# Fitting a minibinder to an Aha1-like domain

A lone histidine sits among the aromatic side chains and arginines of this binding site. It belongs to the target, an Activator of Hsp90 ATPase homologue 1/2-like C-terminal domain-containing protein from Pseudomonadota.

Target sequence: MTDDNEDLGTIRREADQFTAVLERQLDHPPAAVWAMLTEPGRLVEWLAPGTIELREGGAAKLDFGDSGIIIDSTVTAFEQERIIEYSWSNPGEPLRPLRFEVEPEGDSCRLKLCLKTPVDEDIARSCAGWEAHLMMLMAALEGVPIKFPFERFQSSREAYNDMVPAA

Starting 72-residue minibinder: SEETIEELEEAAENGDFDKAFEVLSELEEEYPDNEKFVELAFIFILIDAIFFGGKVKDKLKEILKAILEVLE

Folding the sequences together gives this model.
């Protein structure tokens, strides 16, 4: 039976942090999806300019130019075409582990995004933001990139707000 | 349009990033050929949507000010 709302993920509270899982079934080969996650020329189509050293302990830098914002993160887990995880925070800031998993399913794959954030941060906004960026990723995979889907972001944020576990 | 730019100015002044999101979506349709605007709007949307935290709010206001300067 098909889920009525396949785009929504889940949010759990674990040991004073939130853990959220977002999933997408993608009708594209694992290698194509992996390229979207790891190649700078593809990454810029849905997320940000930057560079990633593809190995555990590698540097992952997103550099937003004139804004002065740099996310200087570390690859904390790596398995070629299967797993990449980032600390997703600058040195000295709380860790916000961000993990992508690509699971082959025949000629297609399932993309899972797992994120963890401190409970004093807005997990619903983060989930909605990642939901919107995953839509941009899917569009770029199809060769028809889209702008940030503002209306979907707002509706997703409202839905995720209803899902946030009480303290 | 001038009304839309005024809405962005007001949102930036008030720190109303949800409203800024809405206005930037409209402005992207009005200024698709302004490369610097498009870049800054993309950066704002990305930062606001997935890097929410207390430490970036002042930076978000600075980005909105930079956008307004490009559109003047």
């Amino acid at each position: 039976m098909t889920d009525d709302n396949e785009d929504l993920g889940t949010i759990r509270r674990e040991a004073d942090q939130f853990t959220a899982v977002l999933e997408r079934q993608l009708d594209h080969p694992p290698a194509a999806v992996w390229a979207m996650l790891t190649e700078p020329g593809r990454l810029v189509e849905w997320l940000a300019p930057g560079t990633i050293e593809l190995r555990e302990g590698g540097a992952a830098k997103l550099d937003f130019g004139d804004s002065g914002i740099i996310i200087d993160s570390t690859v904390t887990a790596f398995e070629q075409e299967r797993i990449i995880e980032y600390s997703w925070s600058n040195p000295g800031e709380p860790l916000r582990p961000l993990r992508f998993e690509v699971e082959p399913e025949g000629d297609s794959c399932r993309l899972k995004l797992c994120l963890k954030t401190p409970v004093d941060e807005d997990i619903a906004r983060s989930c909605a933001g990642w939901e919107a960026h995953l839509m941009m990723l899917m569009a770029a995979l199809e060769g028809v990139p889209i702008k940030f889907p503002f209306e979907r972001f707002q509706s997703s944020r409202e839905a995720y707000n209803d899902m946030v576990p009480a303290a | 349009s001038e009304e839309t730019i005024e809405e962005l100015e007001e949102a930036a002044e008030n720190g109303d990033f949800d409203k800024a999101f809405e206005v930037l979506s409209e402005l992207e349709e009005e200024y698709p050929d302004n490369e610097k605007f498009v870049e800054l709007a993309f950066i704002f949307i990305l930062i606001d949507a997935i890097f929410f935290g207390g430490k970036v709010k002042d930076k978000l206001k600075e980005i909105l000010k930079a956008i307004l300067e490009v559109l003047e």

All structures and binding effects described here are predicted by computation, and none is measured. Each mutant is made from, and compared with, the template, meaning the best design so far. Mutations are always in the binder.

## Asp18→Pro, Phe21→Leu, Lys55→Leu

Problem: What follows from these changes to helices 2 and 4?

Solution: Predicted binding is weaker. In the template, Asp18 forms salt bridges with target Arg125 and Arg157, and Phe21 rests against target Phe150 and Phe153. The mutant cannot be placed reliably, so damage to these contacts is only a plausible cause.

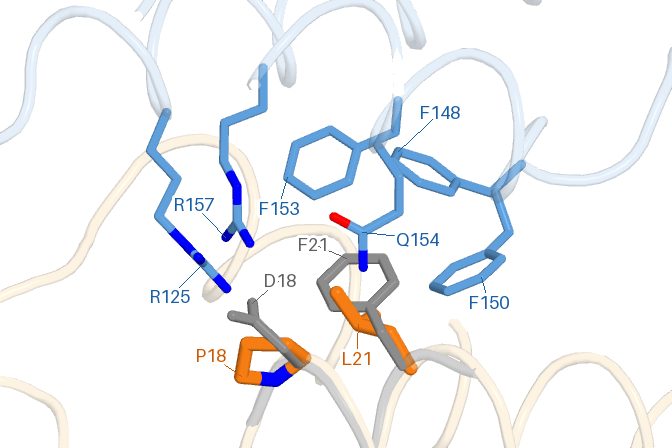
Phe21→Leu and Asp18→Pro are overlaid on the template's pose near target Arg125, Phe150, Phe153 and Arg157, with old side chains gray, new ones orange and target residues blue. Dashes in these pictures mark polar contacts in a single prediction; only those that persist from model to model count as bonds in the text.

## Glu22→Asp, Phe42→Glu, Ile47→Pro

Problem: How do these substitutions in helices 2 and 3 fare?

Solution: The mutant scores below the template. Of the original residues, only Ile47 has steady partners, target Phe64 and Ile69. No dependable pose emerges, perhaps because proline, lacking a backbone NH, disrupts helix 3.

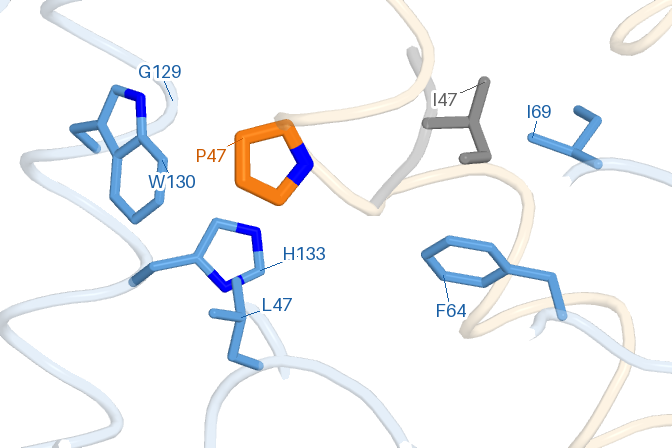
Ile47→Pro is overlaid on the template's pose near target Phe64 and Ile69.

## Glu22→Asp, Ile43→Val, Leu46→Phe, Ile63→Val

Problem: What if three side chains shrink while one in helix 3 grows?

Solution: Predicted binding is about the same. Phe46 keeps leucine's partners, target Phe64 and His133, and adds target Leu47, Ile71 and Trp88. Asp22 engages target Gln154 and Arg157, but both valines loosen contact with target Ser67. Gains and losses may cancel.

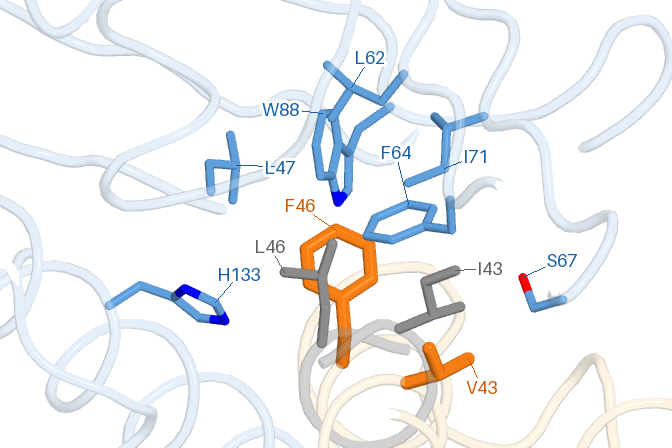
Leu46→Phe and Ile43→Val appear with target Phe64, Ser67, Trp88 and His133.

## Glu28→Lys, Leu46→Ile, Ile47→Pro

Problem: What comes of a charge reversal in helix 2 with adjacent changes in helix 3?

Solution: The mutant underperforms in silico. Leu46 and Ile47 both meet target Phe64 in the template, whereas the mutant's placement is uncertain. Proline is again a suspect, though it is not tested alone.

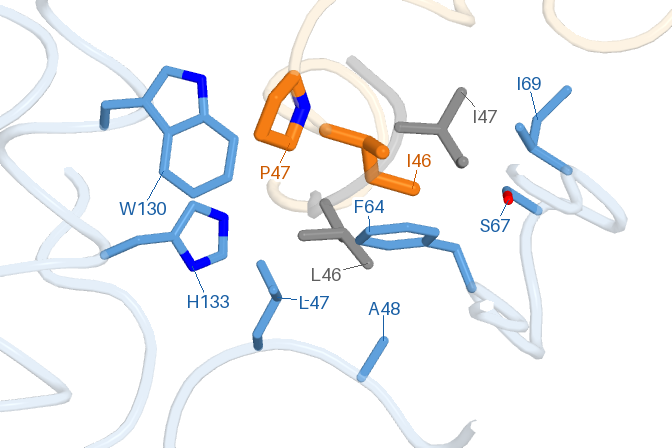
Leu46→Ile and Ile47→Pro appear with target Phe64, Ile69 and His133.

## Asp48→Tyr

Problem: What happens when an acid in helix 3 becomes aromatic?

Solution: Predicted binding is far stronger, and this mutant becomes the template. Tyr48 gives up aspartate's salt bridge to target Arg125 but still lies against that residue, while reaching target Phe153 and hydrogen-bonding to target Arg157. A ring with a polar tip probably suits this mixed aromatic and charged patch.

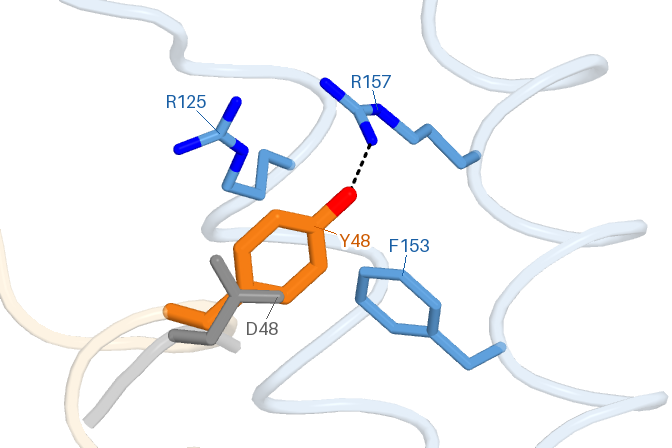
Asp48→Tyr is shown with target Arg125, Phe153 and Arg157.

## Phe42→Tyr, Tyr48→Val, Gly53→Lys

Problem: How does the design respond to these changes in helix 3 and the following loop?

Solution: They are predicted to impair binding. Tyr42 gains contacts, including a hydrogen bond to the backbone of target Leu47. However, Val48 only grazes target Arg125, and Lys53 puts positive charge beside target Arg96. Either could outweigh the gain.

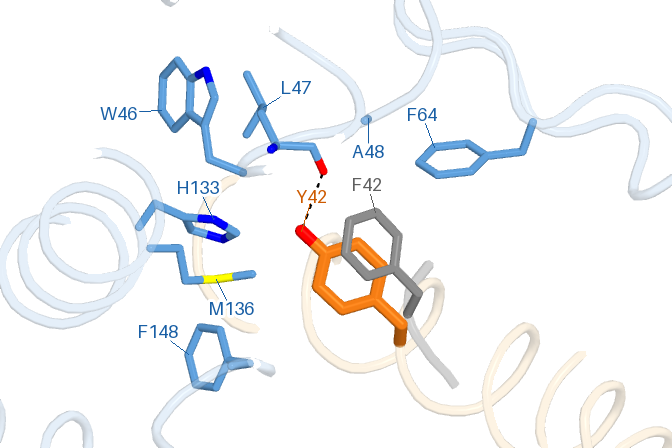
Phe42→Tyr is shown with target Leu47, His133, Met136 and Phe148.

## Phe42→Glu, Ile45→Thr, Ala49→Ser, Phe52→Ser

Problem: What if four nonpolar residues in that same stretch turn polar?

Solution: The mutant outperforms the template in silico and replaces it. Ser49 hydrogen-bonds to target His133 and fits against target Phe148 and Phe153, where alanine makes only glancing contact. Ser52 trades phenylalanine's contacts with target Arg96, Arg125 and Ser126 for a hydrogen bond to target Glu121. Thr45 retains target Phe148, and Glu42 brushes target Lys147. The new hydrogen bonds may help, but no single mutation can be credited.

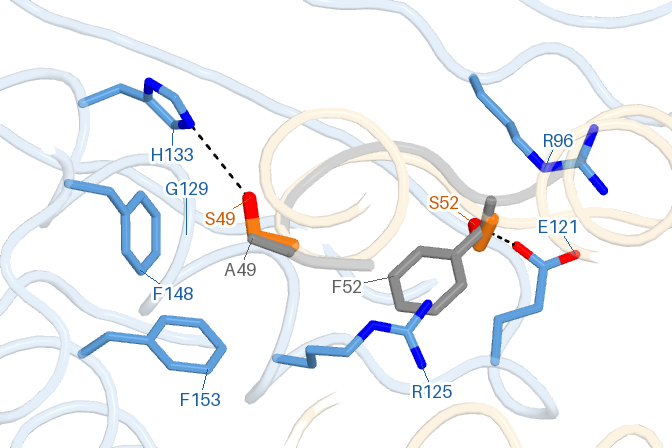
Phe52→Ser and Ala49→Ser appear with target Arg96, Glu121, His133 and Phe148.

## Phe21→Trp, Ile50→Arg, Lys55→Arg

Problem: What do larger side chains in helices 2, 3 and 4 do?

Solution: Predicted binding weakens, and the pose shifts. Ile50 nestles against target Gly129 and Trp130, whereas Arg50 lies among target Phe64, His133 and Phe148. Placing a charge there may cost more than Arg55 gains from its salt bridge to target Glu93. Trp21 exchanges target Phe148 for Gln154.

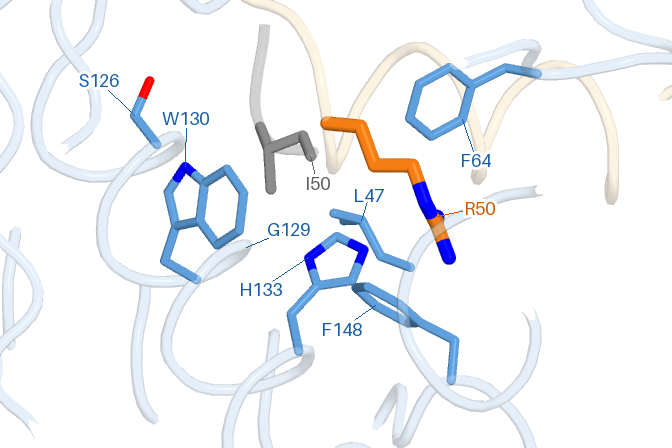
Ile50→Arg is shown with target Phe64, Gly129, Trp130 and His133.

## Glu22→Asp

Problem: Does shortening this helix 2 acid matter by itself?

Solution: The mutant scores about level with the template, which stays. Glu22 has no steady partner, and Asp22 only skims target Gln154 and Arg157.

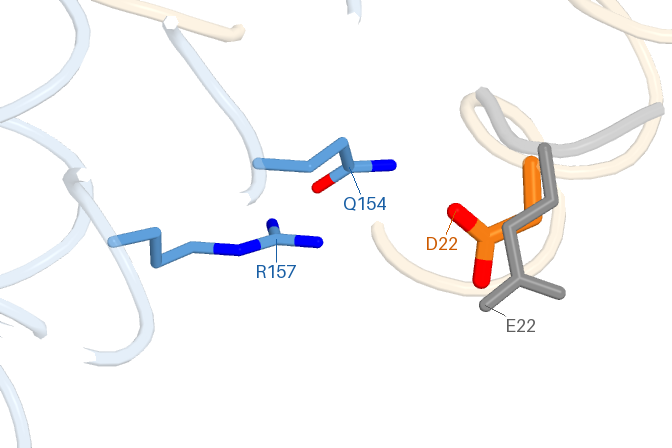
Glu22→Asp is shown with target Gln154 and Arg157.

## Ile43→Met, Tyr48→Asn, Phe51→Met

Problem: How do two methionines and an amide fare in and just after helix 3?

Solution: Predicted binding hardly changes. Asn48 keeps the backbone hydrogen bond to target Arg125 but loses tyrosine's other contacts, and Met51 swaps target Trp88 for Ile70. Compensation may come from Met43 reaching target Ser67 and Ile70, and from binder Lys36 and Glu39 hydrogen-bonding to that serine.

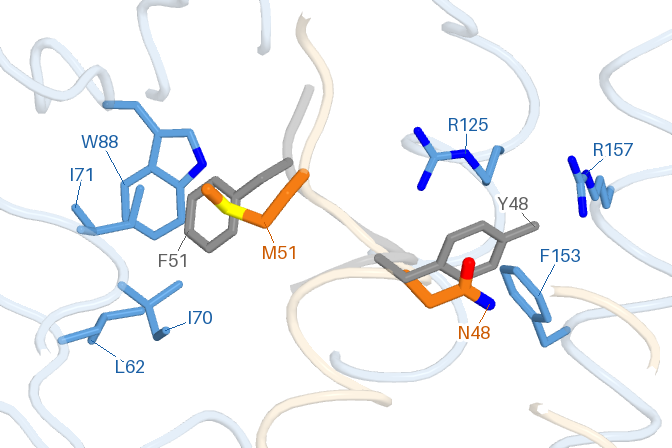
Phe51→Met and Tyr48→Asn appear with target Ile70, Trp88, Arg125 and Phe153.

## Asp18→Glu, Ser49→Glu, Phe51→Ala, Lys59→His

Problem: What results from these changes spread from helix 2 to helix 4?

Solution: The mutant scores far below the template. Ala51 loses the ring's contacts with target Ile71 and Trp88. Glu49 still hydrogen-bonds to target His133 but brings bulk and charge against target Gly129, and binder Tyr48 loses target Phe153. Lost packing and a poorly accommodated acid are both plausible causes.

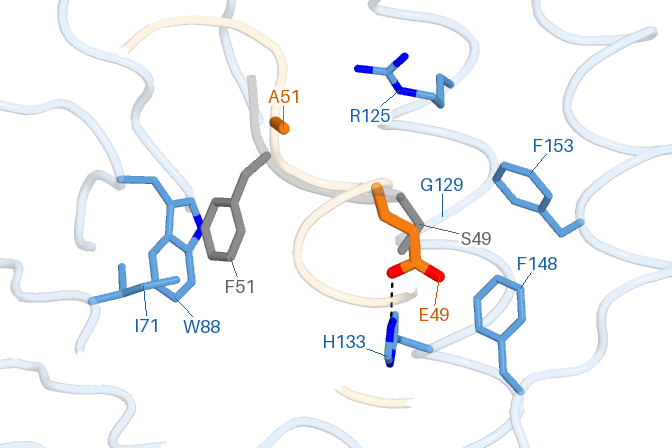
Ser49→Glu and Phe51→Ala appear with target Ile71, Trp88, Gly129 and His133.

## Phe21→Ile, Glu28→Arg, Leu46→Phe, Ile47→Ala

Problem: What if three hydrophobic residues in helices 2 and 3 are resized and a charge is reversed?

Solution: Predicted binding is much weaker. Ile21 keeps target Phe150 but loses Phe148 and Phe153, and Ala47 no longer reaches target Ile71. Phe46 has the same partners as leucine, so the two smaller side chains are the likelier causes.

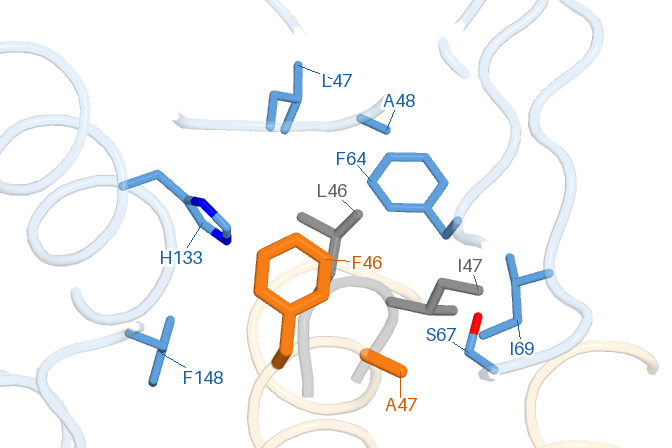
Leu46→Phe and Ile47→Ala appear with target Leu47, Phe64, Ile69 and His133.

## Leu40→Arg, Ile50→Arg, Lys55→Arg

Problem: How do three arginines in helices 3 and 4 fare?

Solution: They are predicted to impair binding severely. Arg50 hydrogen-bonds to target Leu47, Trp88 and His133, Arg55 pairs with target Glu93, and Arg40 finds no steady partner. The added bonds do not explain the result, but stripping water from Arg50 in isoleucine's largely nonpolar surroundings might.

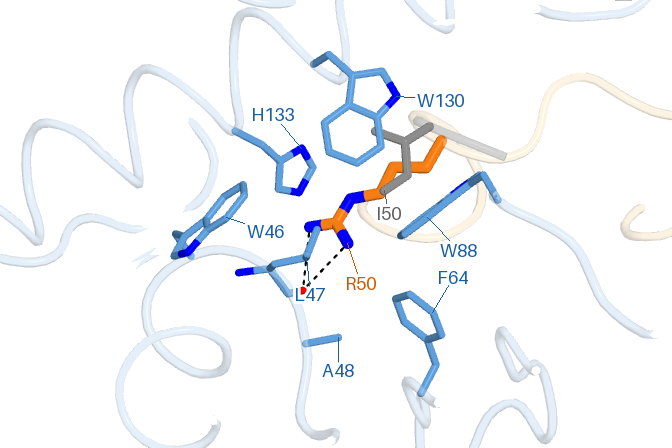
Ile50→Arg is shown with target Leu47, Trp88, Trp130 and His133.

## Glu22→Asp, Glu28→Lys, Ala41→Leu

Problem: What happens when two helix 2 changes accompany a larger residue in helix 3?

Solution: The mutant scores above the template and takes its place. Lys28 and Leu41 both press against target Phe150, which their predecessors hardly reach. Asp22 hydrogen-bonds to target Gln154 and takes over the salt bridge to target Arg157 from binder Asp18. Since Glu22→Asp alone is neutral, the gain probably needs at least one of the other mutations.

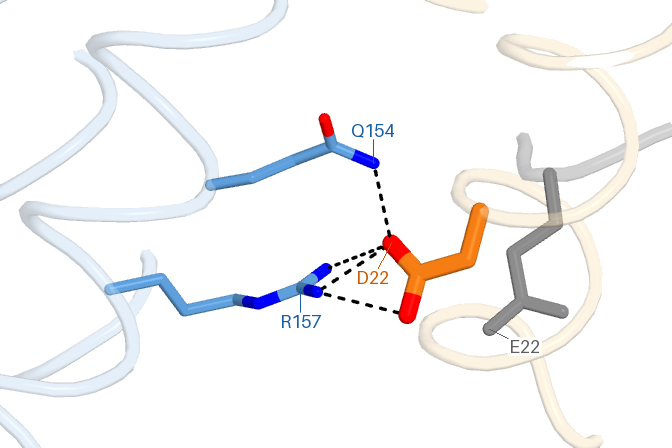
Glu22→Asp appears beside target Gln154 and Arg157.

## Glu39→Tyr

Problem: What does replacing this helix 3 acid with tyrosine do?

Solution: Predicted binding is essentially unchanged, and the template stays. Glu39 sits near the like charge of target Asp66, whereas Tyr39 touches and hydrogen-bonds to it. The contacts do not explain why this brings no gain.

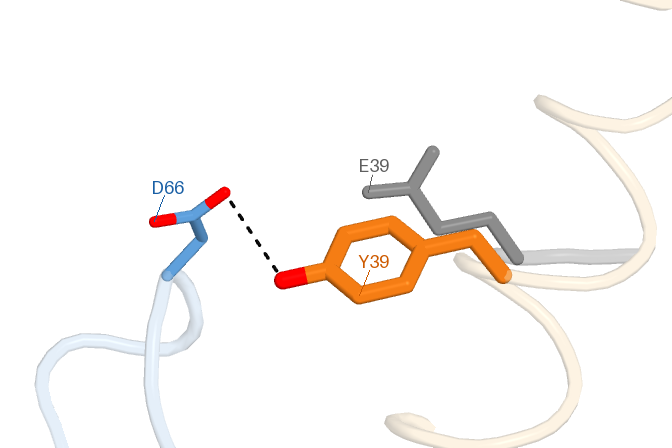
Glu39→Tyr is shown with target Asp66.

## Lys65→Asn

Problem: Does removing a charge from helix 4 matter?

Solution: Mutant and template perform alike in silico. Neither side chain makes steady contact with the target, which probably accounts for the tie.

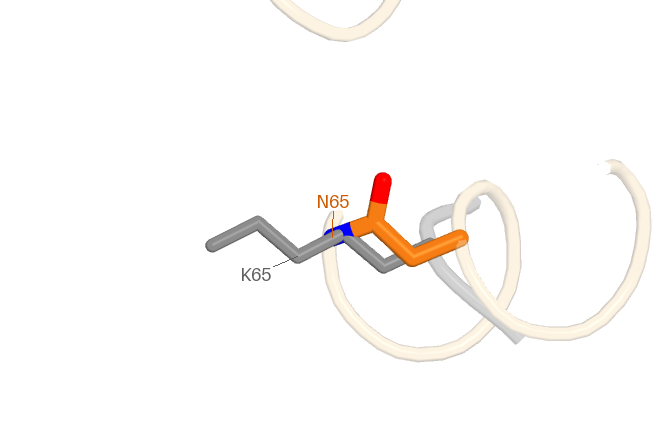
Lys65→Asn is shown with no target residue close enough to draw.

## Asp22→Phe

Problem: What happens when an acid in helix 2 becomes aromatic?

Solution: The mutant underperforms in silico. Phe22 loses aspartate's bonds to target Gln154 and Arg157 and finds no replacement. Binder Asp18 regains that arginine, but binder Ile47 and Lys59 lose their packing against target Ser67. In this template, Asp22 may help seat the wider interface.

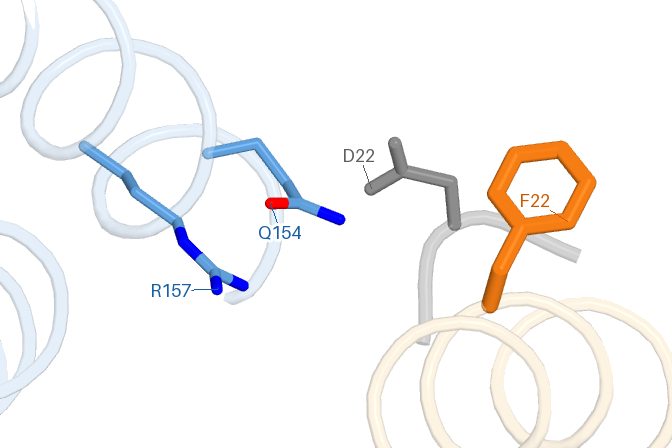
Asp22→Phe is shown with target Gln154 and Arg157.

## What this target wants

The best design is the template formed by Glu22→Asp, Glu28→Lys and Ala41→Leu, which also inherits Asp48→Tyr, Phe42→Glu, Ile45→Thr, Ala49→Ser and Phe52→Ser. Its predicted binding is far stronger than the starting design's, and its interface is modelled with confidence.

Final sequence: SEETIEELEEAAENGDFDKAFDVLSELKEEYPDNEKFVELLEIFTLIYSIFSGGKVKDKLKEILKAILEVLE

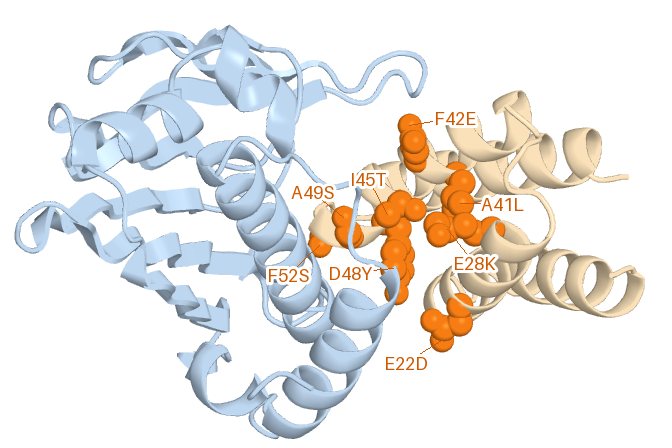
The final complex shows the target in pale blue and the binder in pale orange, with side chains that differ from the start as orange spheres.

The predictions favor a hydrophobic center on binder helix 3 and its following loop, where Leu46, Ile47, Ile50 and Phe51 cover target Phe64, Ile69, Ile71, Trp88 and Trp130. Beside it they favor tyrosine at 48, facing target Arg125, Phe153 and Arg157. This is the only gain isolated to one mutation, although asparagine is tolerated in one combination. Small polar residues at binder positions 45, 49 and 52, together with Glu42, are supported as a group.

On the flank, the models favor surrounding target Phe150 with binder Phe21, Lys28 and Leu41, while binder Asp22 pairs with target Gln154 and Arg157.

They disfavor phenylalanine at 22 and, on evidence from combined mutations only, proline at 18 or 47, arginine at 50, glutamate at 49, valine at 48, alanine at 47 or 51, and aliphatic replacements for Phe21.